# Designing a nanobody against a Propioniciclava oxidase-family protein

The surface this nanobody covers combines a short stretch of helix, a loop bearing an aspartate, and neighbouring strands, so acidic and hydrophobic side chains lie close together. It belongs to a pyridoxamine 5'-phosphate oxidase family protein from Propioniciclava, and the sequence shown may be a single domain. Every structure and every verdict on binding here comes from computation, not experiment.

Target sequence: MIPGYFVTIDADECLRLLGEGTIGRVAWVSSRGLQVLPVSYTLVGDAVVFTVAEGTILGELSRPTKVAFEVDDLDTQTATGWSVLAQGETTPFAGDKEALKSLPWVPGHQDIPIAVELSFLAGRSVSAESD

Starting nanobody: QVQLQESGGGLVQAGGSLRLSCAASGTTISTSRSGWYRQAPGKEREFVATILTTGLPLYADSVKGRFTISRDNAKNTVYLQMNSLKPEDTAVYYCAVEELTPGLKRYWGQGTQVTVSS

Backbone model:
Amino acid sequence: MIPGYFVTIDADECLRLLGEGTIGRVAWVSSRGLQVLPVSYTLVGDAVVFTVAEGTILGELSRPTKVAFEVDDLDTQTATGWSVLAQGETTPFAGDKEALKSLPWVPGHQDIPIAVELSFLAGRSVSAESD
Amino acid sequence: QVQLQESGGGLVQAGGSLRLSCAASGTTISTSRSGWYRQAPGKEREFVATILTTGLPLYADSVKGRFTISRDNAKNTVYLQMNSLKPEDTAVYYCAVEELTPGLKRYWGQGTQVTVSS
């Protein structure tokens, strides 16, 4: 087992990692308690964008909601990797829908695009040596 | 054609202040991510500060509380106010603008020298 330690990732690197990710986890205080759910996402400009389906618990995010959004890539065999935490409030996505074409197509009644404009960004890495 | 012109560098005593400016043409900073990087002799270029399209500033830990990034969209200019300068801040400071539409990339200025004497 290689000893590891957590180090802070500079904000520029956090933005790069967030822009490269495709799946993250959104967390919020929902009508049915604290929720953490995975979503496919894309970074459009400086906003995290994903779709929600009406009639699901995720559908609550179509109203302005404070959320945390987390993305990681952790290798359990080497105990190395990184995580990035973003925070913000949800708003309807009003940008070019062509930017959403990378999101998975899931048959449903209505997929509502949601943007989270970042108000906080921080990250950590686990490495064999300090940065 | 994108051009970035930095100004405001120079020699200053430790504890002093400088304000860097980066005037952009050929790109619009209000819809771009723009910021500052620096490179000291014998070191790799490192991140200093960026301002997101939403106006959220982000800083390297080494400059938090001392440096402030801002922009003036009407002048298409991004600024770096550097206070409480230290000899360790001595570097060439580069303006960078990242156009966020698909297929575009980061643009760099020529750099401006900041020298902090003890």

Residues are numbered sequentially along each chain, without an antibody numbering scheme. Each mutant is compared with the parent sequence, meaning the best design so far. Substitutions are always in the binder.

## 1. R33K

Problem: What happens when lysine replaces arginine in CDR1?

Solution: R33K is predicted to be very harmful. Binder R33 rests against target L15 and forms a salt bridge with target D46, whereas the mutant cannot be placed confidently on the target. Lysine keeps the charge, so arginine's longer reach and flat, hydrogen-bonding tip probably matter too.

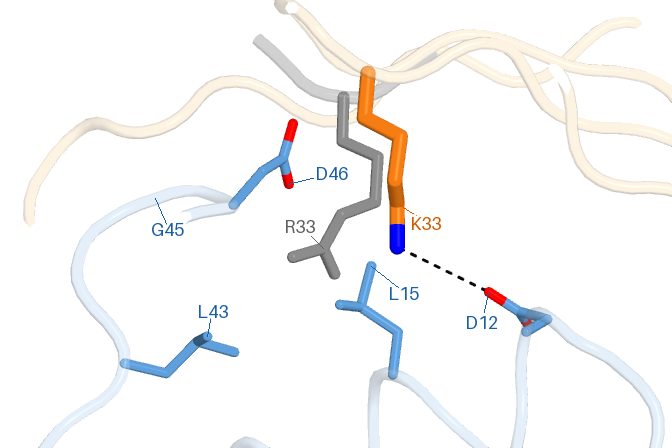
R33K near target L15 and D46, with the old side chain gray, the new one orange and target residues blue. The close-ups each come from a single predicted structure, whose polar contacts are dashed; a bond that most other predictions lack is treated as absent in the text.

## 2. T53K

Problem: How does CDR2 respond to T53K?

Solution: The substitution is predicted to be harmful. Binder T53 hydrogen-bonds to target D46 through both backbone and side chain, and with lysine no reliable pose emerges. A positive charge might seem to suit an aspartate, but a long, flexible chain probably cannot reproduce the hydroxyl's close-range bond.

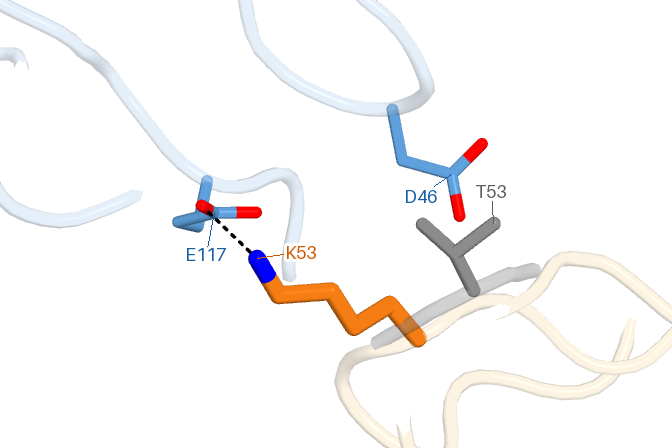
T53K beside target D46 and E117.

## 3. Y59L

Problem: What does Y59L, further along CDR2, do?

Solution: It is predicted to be harmless, with no clear gain, so the parent sequence stays. Binder Y59 has no consistent contact with the target, and leucine only grazes target A11. Binder R33 adds packing against target D46, without changing the outcome.

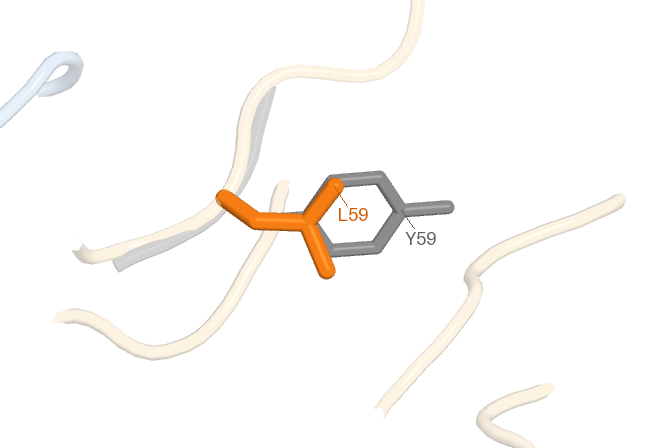
Y59L, with no target residue close enough to be drawn.

## 4. R33N

Problem: How does a neutral polar residue fare in R33N?

Solution: This mutant is predicted to be severely harmful. The binder's position on the target becomes uncertain. Asparagine lacks the charge for a salt bridge with target D46, and it is probably too short to cover target L15 as arginine does.

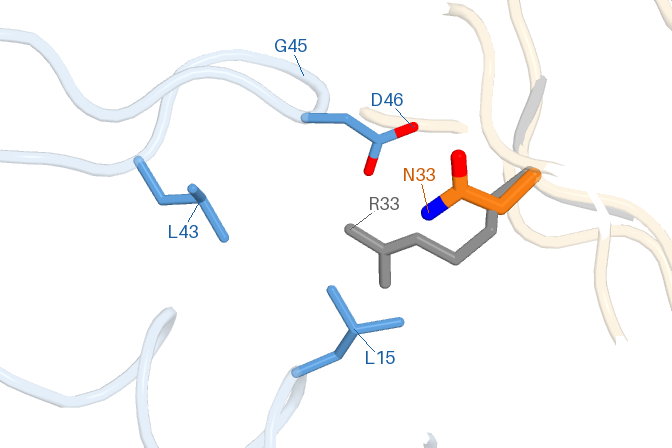
R33N laid onto the parent's pose, near target L15, G45 and D46.

## 5. R33F

Problem: What is the effect of an aromatic ring in R33F?

Solution: The predicted effect is strongly harmful, and no dependable binding arrangement is found. Phenylalanine could in principle pack against target L15, but it offers target D46 neither charge nor hydrogen bonds. Together, the replacements suggest that this site needs arginine's combination of shape and charge.

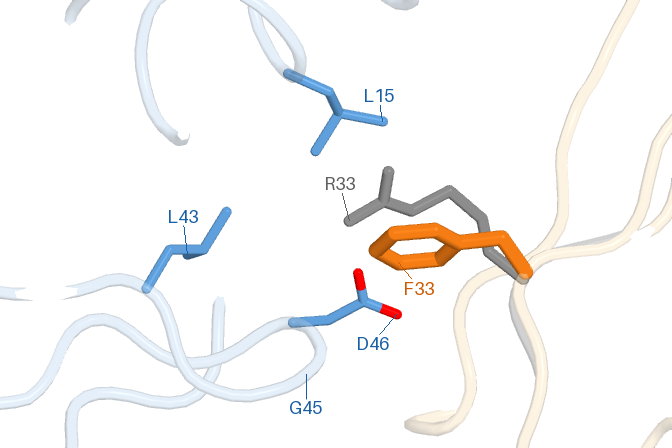
R33F laid onto the parent's pose, near target L15, G45 and D46.

## 6. T50A

Problem: What follows from trimming threonine to alanine in CDR2?

Solution: T50A is predicted to be harmful. Binder T50 only brushes target L15, yet the mutant has no well-defined pose. So light a contact does not explain the loss, though threonine may help hold neighbouring binder side chains in place.

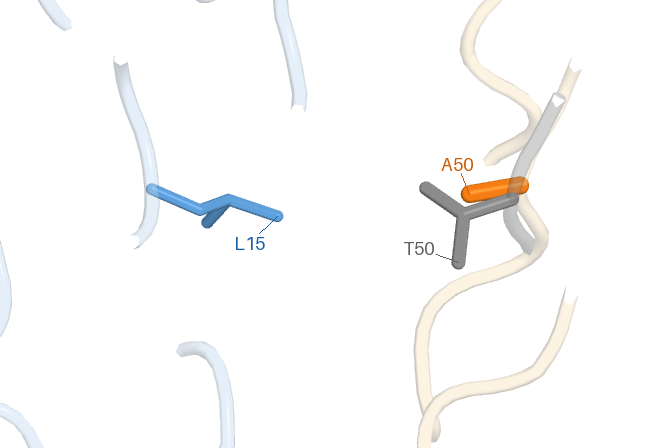
T50A near target L15.

## 7. I29V

Problem: What does shortening a CDR1 side chain through I29V do?

Solution: The prediction is that I29V is harmless but brings no benefit. Neither residue touches the target consistently, and valine keeps isoleucine's branched, hydrophobic character. The parent sequence is retained.

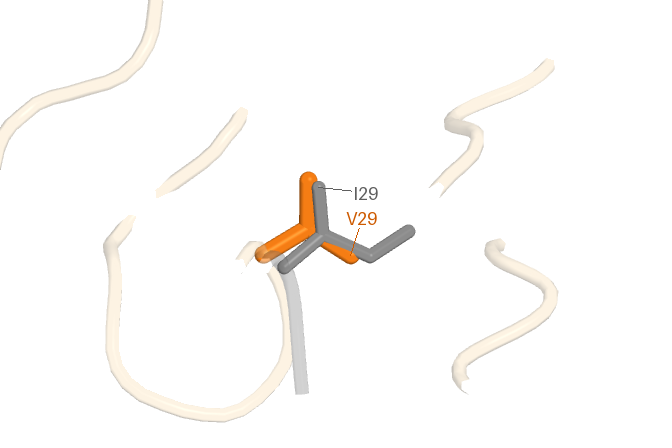
I29V, with no target residue near enough to be shown.

## 8. L52G

Problem: How does the design respond when L52G removes a CDR2 side chain?

Solution: L52G is predicted to be highly harmful. Binder L52 lies against target L15, D46 and L118, linking helix, loop and strand. With glycine there is no trustworthy pose, probably because that space is left empty and the binder's backbone becomes more flexible.

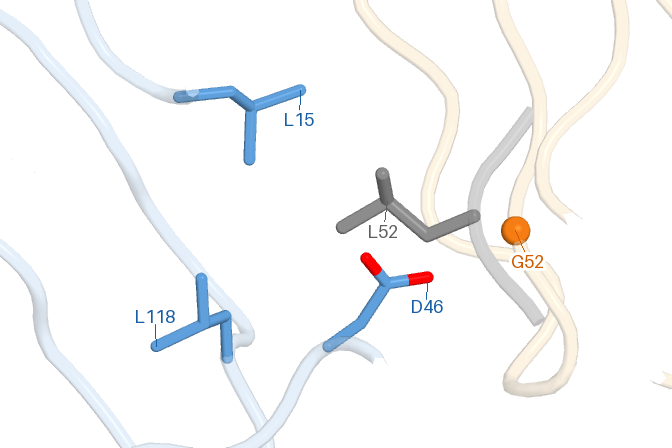
L52G laid onto the parent's pose, among target L15, D46 and L118.

## 9. T53S

Problem: What happens when T53S removes a methyl group?

Solution: T53S is predicted to be helpful, and this mutant becomes the parent sequence. Serine preserves the backbone and side-chain hydrogen bonds to target D46. Meanwhile, binder R33 gains packing against D46 and a hydrogen bond to the backbone of target G45. The smaller residue may let the binder settle differently against this loop.

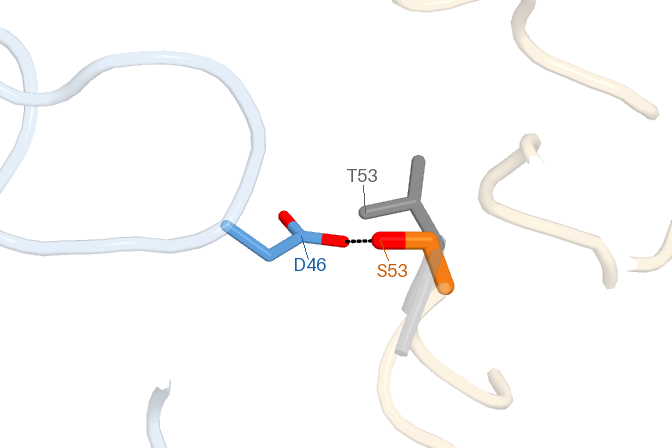
T53S beside target D46.

## 10. L52I

Problem: What comes of exchanging leucine for its isomer in L52I?

Solution: The exchange is predicted to be helpful and joins T53S in the parent sequence. Isoleucine still packs against target L15 and D46, though contact with target L118 drops out in this model. The hydrogen bond to the target's G45 backbone passes from binder R33 to binder S53. These shifts do not clearly explain the gain, but branching nearer the backbone may steady CDR2.

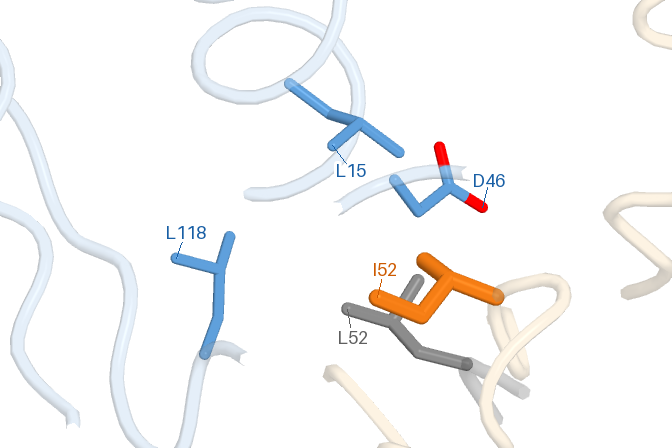
L52I among target L15, D46 and L118.

## 11. T54N

Problem: How does an amide side chain fare in T54N?

Solution: T54N is predicted to be helpful, so it too is carried forward. In the parent sequence, binder T54 only skims target G45. Asparagine instead hydrogen-bonds to the backbone of target L118, while binder S53 loses its bond to G45. The longer polar side chain plausibly anchors CDR2 to the target's strand.

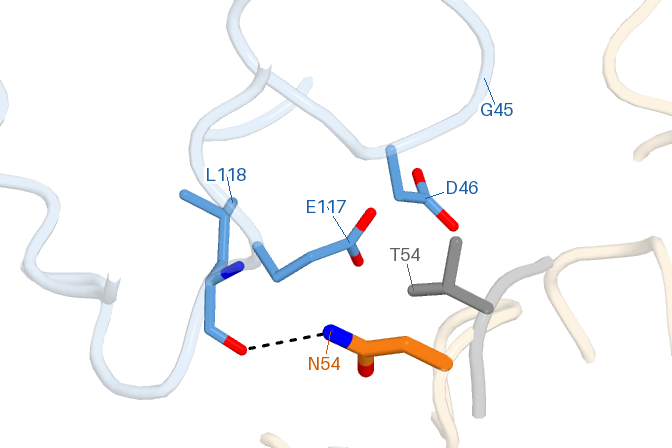
T54N near target G45, D46, E117 and L118.

## 12. L100D

Problem: What does a negative charge in CDR3, from L100D, do?

Solution: It is predicted to be very harmful. Binder L100 packs against target G45, whereas aspartate hydrogen-bonds to that residue's backbone. Binder S53 gains packing against target D46, and binder R33 loses it. The new bond probably cannot make up for losing hydrophobic cover and bringing an acid close to D46.

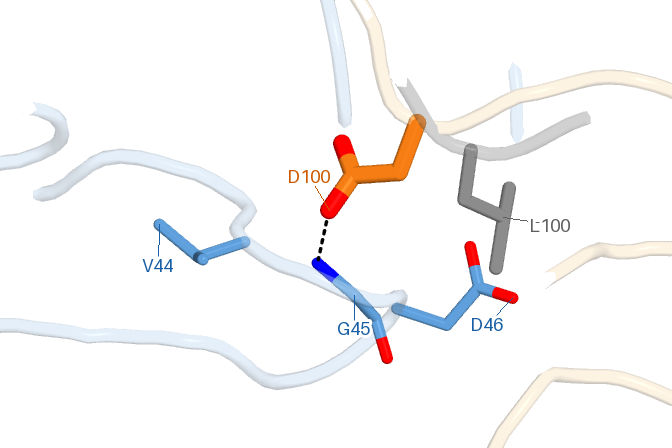
L100D beside target V44, G45 and D46.

## 13. S53T

Problem: What happens when S53T restores threonine in the current parent sequence?

Solution: The reversal is predicted to be harmless, with no clear advantage, and serine stays. Threonine keeps the same hydrogen bonds to target D46 and also packs against it. Serine's earlier advantage therefore seems to depend on context, since the neighbours on either side have since changed.

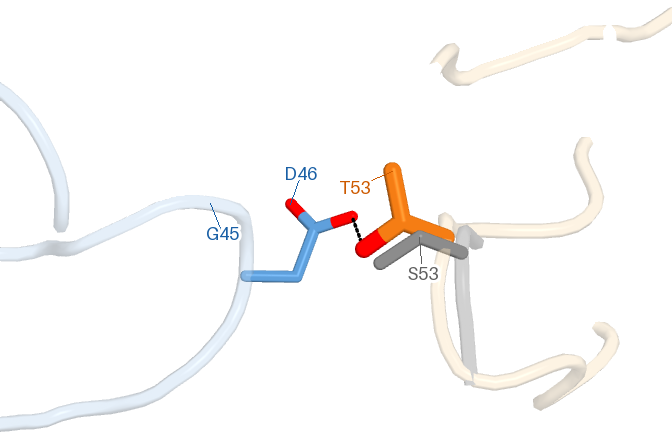
S53T near target G45 and D46.

## 14. I52H

Problem: How is a histidine ring received in I52H?

Solution: I52H is predicted to be severely harmful. In the current parent sequence, binder I52 touches target L118 as well as L15 and D46, but the histidine mutant cannot be positioned with confidence. A flat, polar ring probably fits poorly between the target's leucines, where branched aliphatic side chains sit well.

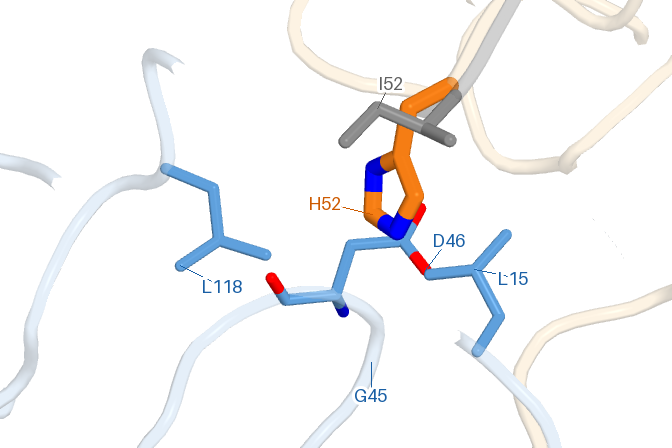
I52H laid onto the parent's pose, among target L15, G45, D46 and L118.

## 15. S53N

Problem: What is the result of trading a hydroxyl for an amide in S53N?

Solution: The trade is predicted to be harmful. Asparagine keeps the backbone hydrogen bond to target D46 and packs against it, but the side-chain hydrogen bond disappears. A short hydroxyl, shared by serine and threonine, appears to have the geometry this aspartate needs.

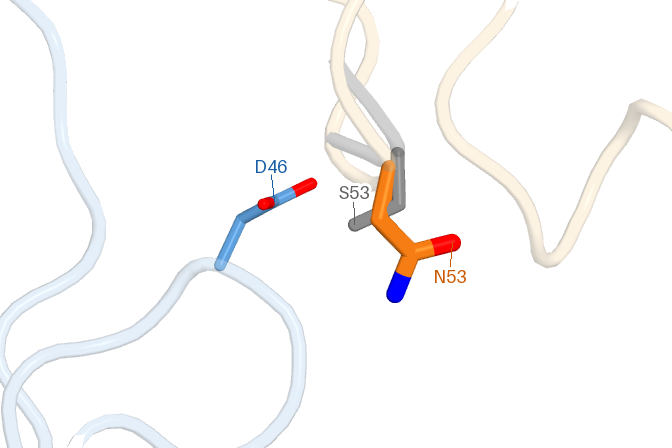
S53N beside target D46.

## The resulting design

The best design overall carries L52I+T53S+T54N, all in CDR2. It is predicted to be a large improvement on the starting nanobody, and its interface is modelled with confidence.

Final nanobody: QVQLQESGGGLVQAGGSLRLSCAASGTTISTSRSGWYRQAPGKEREFVATIISNGLPLYADSVKGRFTISRDNAKNTVYLQMNSLKPEDTAVYYCAVEELTPGLKRYWGQGTQVTVSS

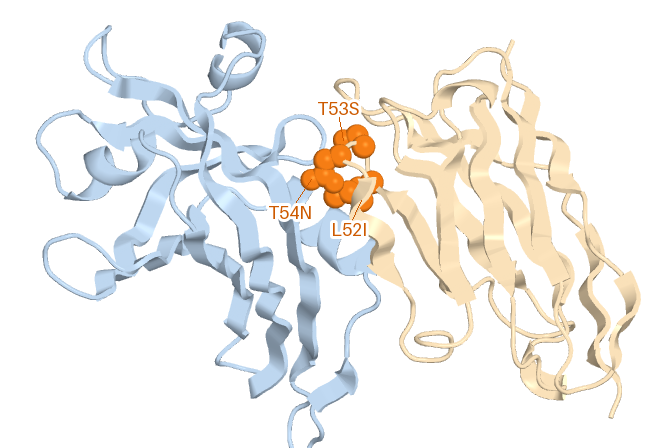
The whole final complex, with the target pale blue, the binder pale orange and side chains that differ from the start as orange spheres.

## What this target wants from a binder

The predictions favor a binder organised around target D46 and the nearby L15 and L118. Arginine at binder position 33 supplies a salt bridge to D46 while packing against L15. Position 53 needs a small hydroxyl side chain for D46, with serine and threonine comparable in the final setting. Position 52 needs a branched aliphatic residue, preferably isoleucine, and asparagine at 54 reaches the backbone of L118.

Around this core, the models favor keeping binder L100 over target G45 and retaining binder T50. Binder Y37 and F47 meet the helix at target D12, while binder L56 and L58 cover the strand from target L118 to L121, although no mutant tests these positions. Binder positions 29 and 59 tolerate the substitutions tried.

The predictions argue against lysine, asparagine or phenylalanine at binder position 33, alanine at 50, glycine or histidine at 52, lysine or asparagine at 53, and aspartate at 100. On this acidic patch, positive charge alone does not appear to be enough, and side-chain length and shape must also fit.